Side-chain swaps in a minibinder for precorrin-2 dehydrogenase

The target was precorrin-2 dehydrogenase from Paenibacillus.

Target sequence: MRTLYPMMADIAGRPCLIVGGGTVAERKAAGLLDAGAAVTVVSPDVTPRIAAWAAEGRLSHISRAYESADGEGMALVFAATDRPDVNERVHADATSRGQPVNVADRPELCSFVVPAVWRRGHLLVAVSTSGTSPMASARIRDRIEAAIGDGIDAFLEFADEYRRLVQARVPDPARRKELLGRLFADEALELVRAGRWDSMRARLLAGLEGGTRMPSAARSGEEREGGEALAQPDTEGSE

Starting binder sequence: MLTDKELKEKLFEVARKEAGDKFSPLVEEKAEYYFKFFLKNRKVGAYKKLPEEKQLELAKKSMKKIVEVMKRQ

Modelled complex:
């Protein structure tokens, strides 16, 4: 069993190579483009989506077979062809240069893996089962997304604002700790999930001005057991 | 036809505007990586056939996105 070190890599503007032009390559390209990478795809043929991106200048498509020099200077390398011999050459070339390489469907040849990802505003959730089950990773990611809900980006923006207000307006450290604790109480996250964020925002602000607890209506005791959303196997990465 | 220097200045103008007060040596480094990529990419495939004005328009969108991604980190 391989122990992986989790990290969030800044690849914006960095050159990345994908060898292959099929649906696996397309998914890798989509993920890299979302991260702002400078993507080159080397393959004789590509999907219509990759071709559209190339025509728009969002990525570079070199229409031919892979050549060893293609990987020179690349920050990340992906081997995503249906040819095992090509994938192994890409791996050997990248390894000889000390470059991180991911080989589709060959976890033993990967020096990094791409987890199941949910991105929403400033939030980035990455789920890895260390290559054991990409499907389980995707289903776990989907459960996390359902449990948190779409309003998390607005909530995080307010959380930063609320923290600043508490620090500026409340001199007592014990009172600051209490007020900040209300922000992440279980009922607050449930209101975000349920789409009732505006009422929670109003309650937190009112409590700040009055110096009292949040109104007891948020404590109604109506607990929602986490509803499992139907998994959507839509991942930006394949482990 | 614009020179490479003129193209660089136009793309870096976008990077500086998008970054605002957060324009840093790191943002500059990423802009340099993208500019190098743009110079190579404009010479290949379907992108090569676009008028320079369209190439630059699309490159400005890409530069803006790179800086936007950096600001979220």
């Amino acid at each position: 069993m391989r122990t992986l070190y989790p990290m969030m890599a800044d690849i914006a503007g960095r050159p990345c190579l994908i060898v292959g032009g099929g649906t696996v390559a397309e998914r890798k390209a989509a993920g890299l483009l979302d991260a702002g990478a400078a993507v080159t795809v080397v393959s004789p043929d590509v999907t219509p989506r990759i071709a559209a991106w190339a025509a728009e200048g969002r990525l570079s498509h070199i229409s031919r077979a892979y050549e060893s020099a293609d990987g020179e200077g690349m920050a990340l390398v992906f081997a995503a062809t249906d040819r095992p011999d090509v994938n192994e050459r890409v791996h050997a070339d990248a390894t000889s240069r000390g470059q991180p390489v991911n080989v589709a469907d060959r976890p033993e040849l990967c020096s990094f893996v791409v987890p199941a990802v949910w991105r929403r505003g400033h939030l980035l959730v990455a789920v890895s089962t260390s290559g054991t089950s990409p499907m389980a990773s995707a289903r776990i990611r989907d459960r996390i997304e359902a449990a948190i809900g779409d309003g998390i980006d607005a909530f995080l923006e307010f959380a930063d604002e609320y923290r600043r207000l508490v620090q500026a307006r409340v001199p007592d450290p014990a009172r600051r700790k209490e007020l900040l604790g209300r922000l992440f109480a279980d009922e607050a996250l449930e209101l975000v999930r349920a789409g009732r964020w505006d009422s929670m925002r109003a309650r937190l602000l009112a409590g700040l001005e009055g110096g009292t607890r949040m109104p007891s209506a948020a404590r109604s005791g109506e607990e929602r057991e986490g509803g499992e959303a139907l998994a959507q196997p839509d991942t930006e990465g394949s482990e | 036809m614009l020179t490479d220097k003129e193209l660089k200045e136009k793309l870096f103008e976008v990077a500086r505007k998008e970054a605002g007060d957060k324009f840093s040596p790191l943002v500059e480094e990423k802009a340099e990586y993208y500019f190098k990529f743009f110079l190579k990419n404009r010479k290949v495939g379907a992108y090569k056939k676009l008028p320079e004005e369209k190439q630059l328009e699309l490159a400005k969108k890409s530069m803006k996105k790179i800086v936007e991604v950096m600001k979220r980190q």

Every structure described here, and every rise, fall or lack of change, was computed rather than measured.

1. The swap p.Lys30Arg, in the binder's second helix, raised predicted affinity greatly over the starting design. Lysine had formed a salt bridge with target Asp10 and rested against Ala12. Arginine kept the bridge, added hydrogen bonds to the backbone of both residues, and lay against target Arg14 despite their like charges. Binder Met70 also gained contact with target Ala12, while binder Tyr33 left target Gly13. The benefit probably came from the guanidinium group, which can donate hydrogen bonds in several directions along an exposed loop. The swap was kept.

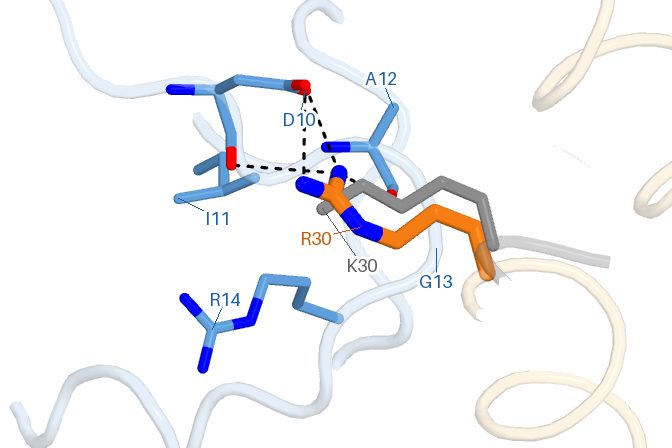
The swap p.Lys30Arg is shown with the old side chain in gray, the new one in orange and target residues Asp10 to Arg14 in blue. Only one of the repeated predictions is pictured each time, with dashes for its possible hydrogen bonds; the description keeps to bonds found in a majority of the models.

2. With p.Ser62Arg in the third helix, the design was more likely to bind, by the model. Serine had only grazed target Gly57 and Arg58. Arginine reached target Leu33, lying against it and hydrogen bonding to its backbone and that of Ala37. The longer reach apparently outweighed any repulsion from target Arg58, and this swap was also carried forward.

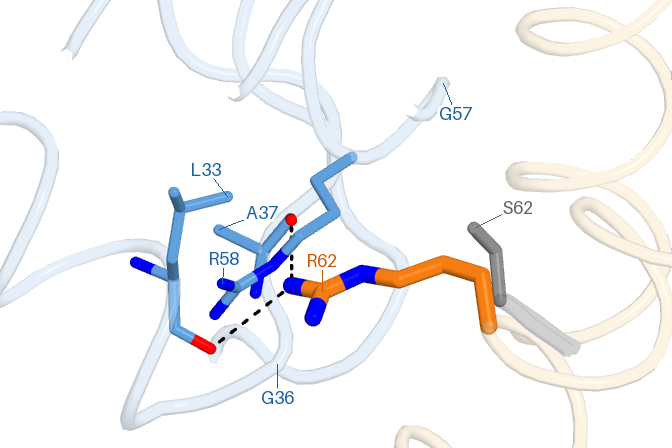
The swap p.Ser62Arg is shown with target Leu33, Gly36, Ala37, Gly57 and Arg58.

3. Predicted affinity rose with p.Tyr33Ser, in the second helix. In the best design so far, the tyrosine had leaned on target Pro15; serine instead made a hydrogen bond to the backbone of target Gly13. Binder Val69 also gained contact with target Ala12. A small polar group may suit the exposed backbone of this loop better than a bulky ring does. Ser33 was retained alongside the two arginines.

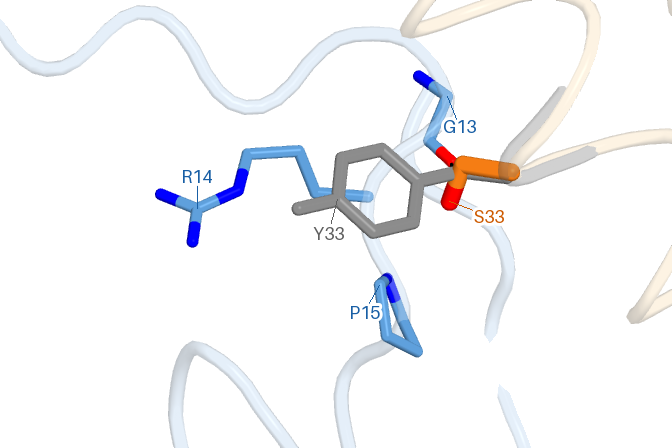
Target Gly13, Arg14 and Pro15 are drawn around p.Tyr33Ser.

4. The variant p.Val44Asn, in the loop between the second and third helices, was less likely to bind, by the model. Valine had brushed target Ser60 and His61, and asparagine scarcely reached target Ile62. Some contacts formed elsewhere, but binder Phe37, Ala46 and Tyr47 lost their packing against target Leu59, Ala55 and Glu56, respectively. The cost may therefore have been indirect, arising from the way the binder's loop sat. Valine stayed.

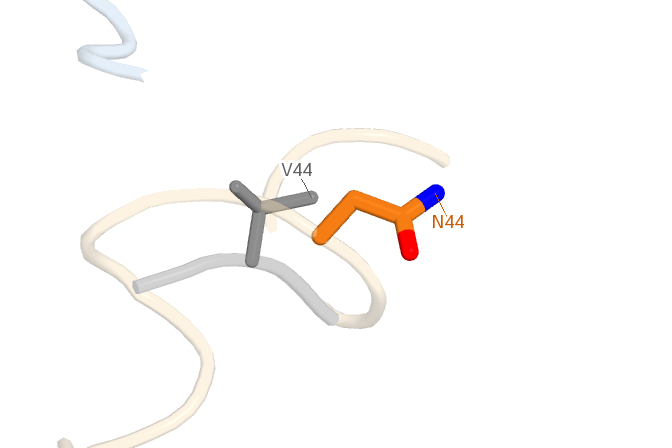
The site of p.Val44Asn is shown with the old binder laid onto the new pose and no target residue near enough to draw.

5. Predicted affinity held steady with p.Ile66Val, in the third helix. Isoleucine had covered target Ala12, Gly13 and Gly36, and valine, shorter by one carbon, still covered the first two. A compact, branched hydrophobic side chain seemed sufficient, even without reaching Gly36. The swap offered no advantage and was not adopted.

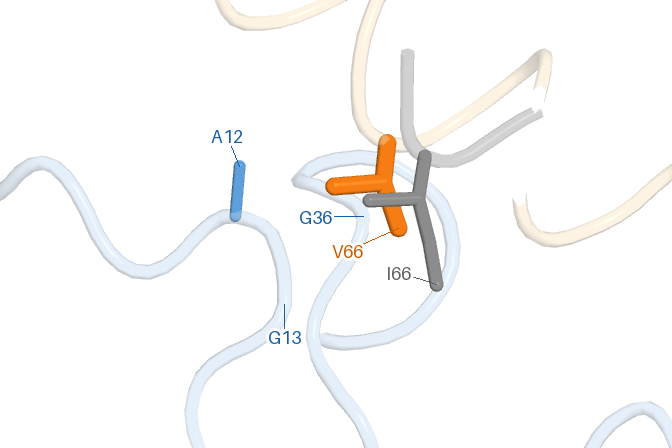
The swap p.Ile66Val is shown beside target Ala12, Gly13 and Gly36.

6. Near the end of the third helix, p.Arg72Tyr left predicted affinity about where it was. Arginine had hardly met target Gly121 and His122, whereas tyrosine settled against His122. Binder Arg30 also gained contact with target Ala12, and binder Asn41 hydrogen bonded to the backbone of target Gly57. These additions brought no evident benefit, and Arg72 remained.

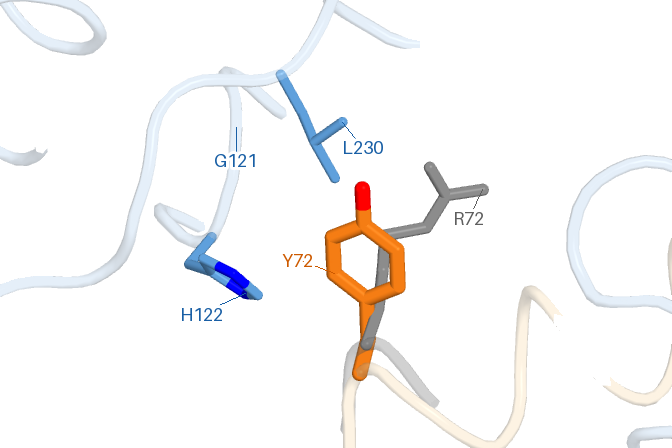
Target Gly121, His122 and Leu230 are drawn with p.Arg72Tyr.

7. The third-helix variant p.Arg62Met was about as likely to bind, by the model, as the best design so far. Methionine gave up the backbone hydrogen bonds to target Leu33 and Ala37 and lay against target Arg58, while binder Ile66 lost contact with target Gly36. New packing and relief from charge repulsion may have offset the losses. Taken with the serine result, this suggested that reach mattered more here than charge. Arginine was retained.

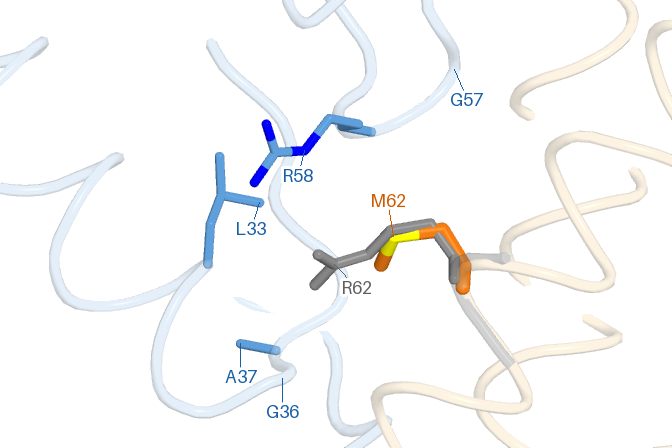
The swap p.Arg62Met appears with target Leu33, Gly36, Ala37, Gly57 and Arg58.

8. With p.Ile66Glu in the third helix, predicted affinity fell steeply. The binder could not be placed on the target with confidence, so no new contacts could be assigned. Isoleucine had sat against target Ala12, Gly13 and Gly36, a patch with no positive side chain to compensate a carboxylate. Removing water from a charge there would probably be costly. The variant was set aside.

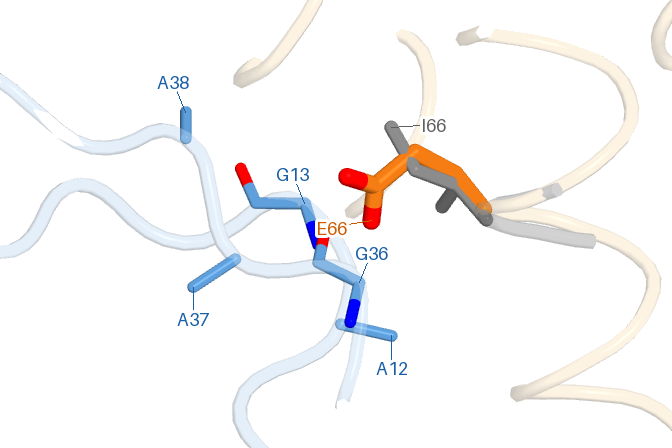
The p.Ile66Glu variant is laid onto the earlier design's pose, with target Ala12, Gly13 and Gly36 to Ala38.

9. The swap p.Leu50Ile, in the loop before the third helix, made no appreciable difference to predicted affinity. Both isomers only skimmed target Ala55, consistent with a peripheral position that tolerates a change in branching. Leucine stayed in place.

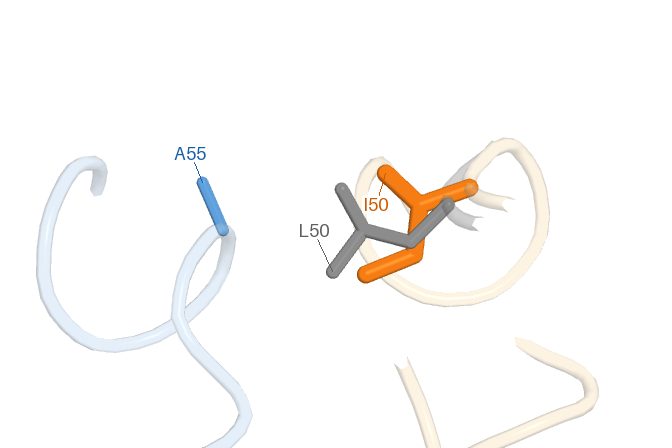
The swap p.Leu50Ile is shown near target Ala55.

10. The design became far less likely to bind, by the model, with p.Ile66Phe in the third helix. Phenylalanine met the same target residues as isoleucine, Ala12, Gly13 and Gly36, but the binder shifted. Despite some new contacts, binder Ser33 lost its hydrogen bond to target Gly13, and binder Phe37 left target Val39 and Leu59. The ring was probably too bulky for a close approach that accommodated isoleucine or valine. Ile66 was kept.

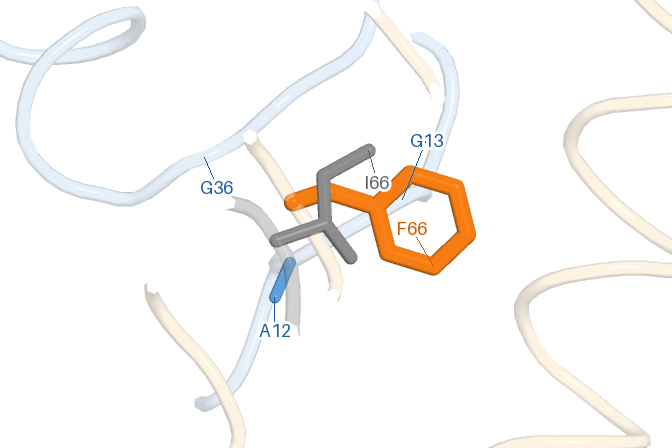
Target Ala12, Gly13 and Gly36 are drawn around p.Ile66Phe.

11. In the second helix, p.Glu32Met left predicted affinity essentially unchanged. Neither side chain made lasting contact with the target, which may explain why removing the charge mattered little, although binder Val69 lost contact with target Ala12. The swap was not carried forward.

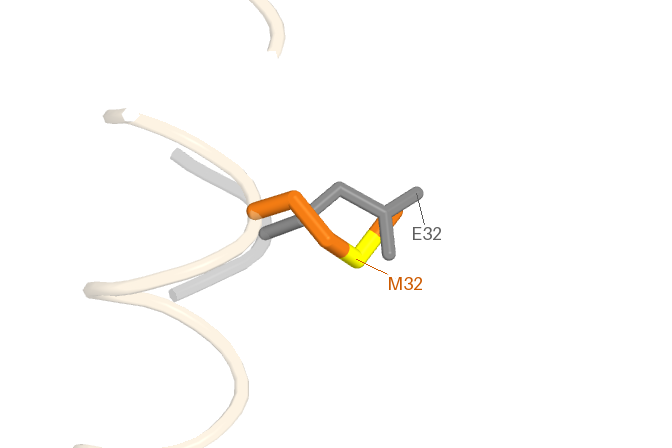
The swap p.Glu32Met is shown with no target residue close enough to draw.

12. Predicted affinity dropped sharply with p.Val69His, in the third helix. Valine had nestled against target Ala12 and Ala35, whereas histidine met Ala35 and Gly36. Binder Arg30 gained packing against target Asp10, but binder Ala46, Tyr47 and Ile66 parted from target Ala55, Glu56 and Gly36, respectively. A larger, more polar ring seemed poorly suited to the two alanines, and valine was retained.

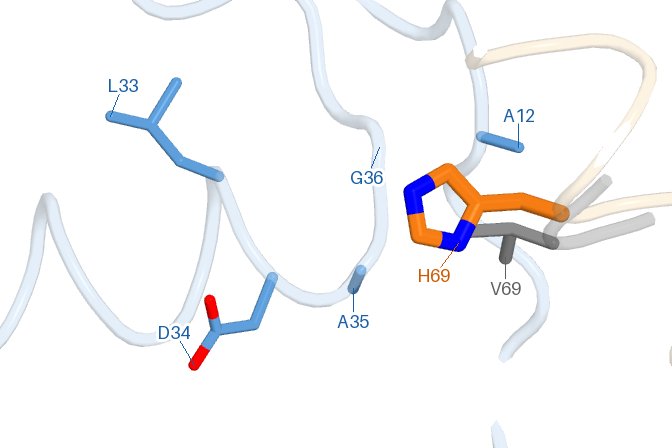
The swap p.Val69His appears with target Ala12 and Leu33 to Gly36.

13. The second-helix swap p.Phe37Val made binding much less likely, by the model. Phenylalanine had spanned target Ala38, Val39, Leu59 and Ser60, in and beside two strands. Valine reached only target Pro15 and Ala38, and the binder moved. New contacts by binder Arg30 and Asn41 accompanied the loss of Ala46 and Tyr47 packing along target Ala55 to Gly57. The broad aromatic face probably helped to seat the whole binder, and Phe37 stayed.

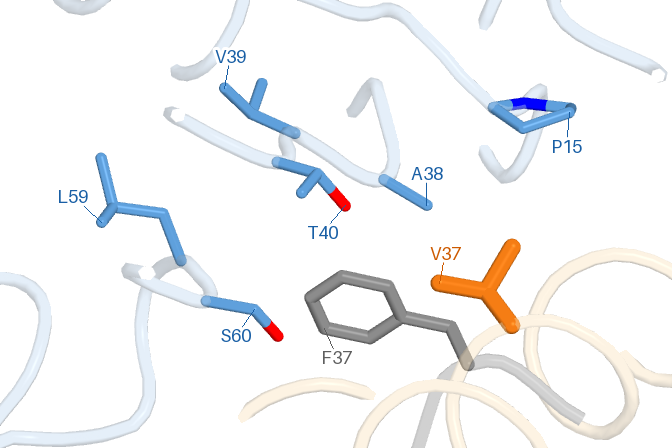
The swap p.Phe37Val is shown with target Pro15, Ala38 to Thr40, Leu59 and Ser60.

14. With p.Lys65Arg in the third helix, predicted affinity fell. Lysine had lain against target Asp34, and arginine instead hydrogen bonded to that residue's backbone. Meanwhile binder Ile66 lost target Gly36, and binder Val69 lost target Ala12. The new bond apparently did not repay the disturbed packing nearby, and the swap was dropped.

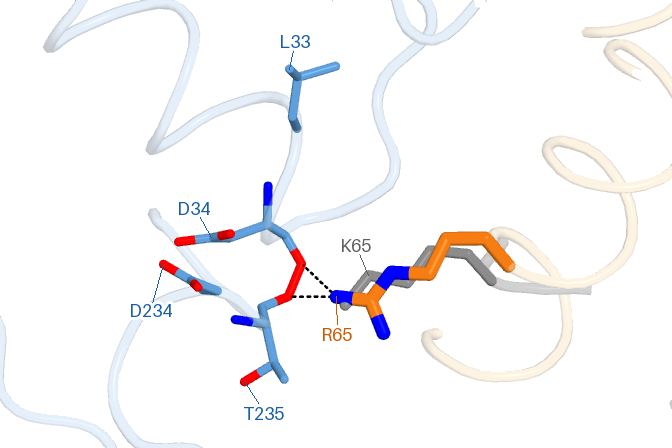
Target Leu33, Asp34, Asp234 and Thr235 are drawn with p.Lys65Arg.

15. The loop swap p.Leu50Pro lowered predicted affinity. Leucine's light touch on target Ala55 disappeared, as did the packing of binder Ala46 and Tyr47 along target Ala55 to Gly57. Ala46 instead met target His61 and Ser63, forming a backbone hydrogen bond with His61. Since isoleucine had been tolerated, proline's constrained backbone may have redirected the loop. The variant was not adopted.

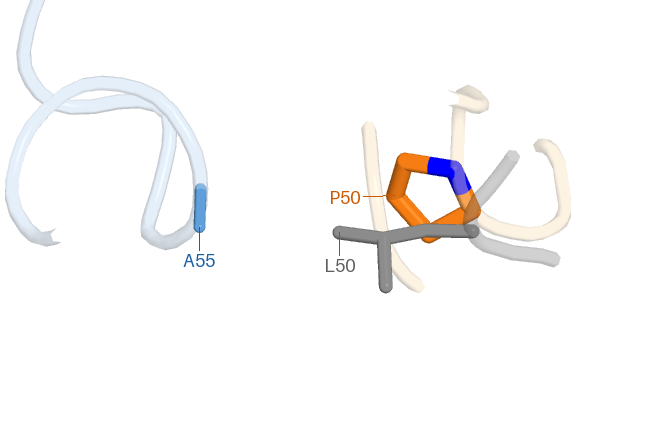
The swap p.Leu50Pro is shown with target Ala55.

The best design overall combined p.Lys30Arg, p.Ser62Arg and p.Tyr33Ser. It was far more likely to bind, by the model, than the starting design, and its interface was predicted with confidence.

Final binder sequence: MLTDKELKEKLFEVARKEAGDKFSPLVEERAESYFKFFLKNRKVGAYKKLPEEKQLELAKKRMKKIVEVMKRQ

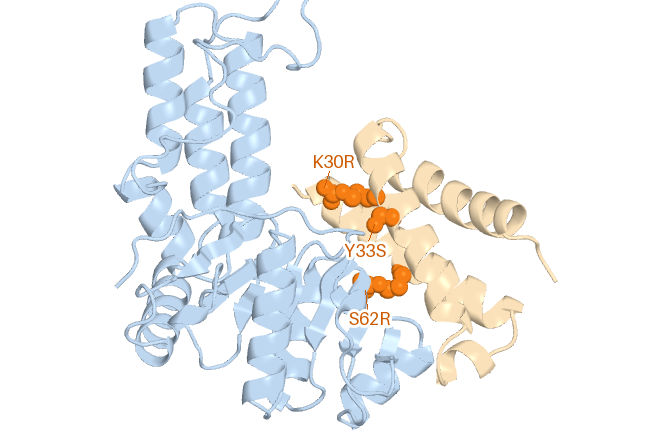
The final complex is shown with the target in pale blue, the binder in pale orange and the side chains that differ from the start as orange spheres.

The predictions favored a binder that hydrogen bonds to the backbone of the target's Asp10 to Gly13 loop, using arginine at position 30, which also pairs with the Asp10 charge, and a small serine at 33. Binder position 62 called for a long side chain, with arginine and methionine serving about equally. Preferred packing came from an aromatic ring at 37 across the target's strands, isoleucine or valine at 66 and valine at 69 against its alanines and glycines, and lysine rather than arginine at 65. The swaps at binder positions 32 and 72 offered nothing. The changes to avoid, by the model, were a negative charge or a bulky ring at 66, histidine at 69, shrinking 37 to valine, and asparagine at 44 or proline at 50, which appeared to unsettle the binder loop resting on target Ala55 to Gly57.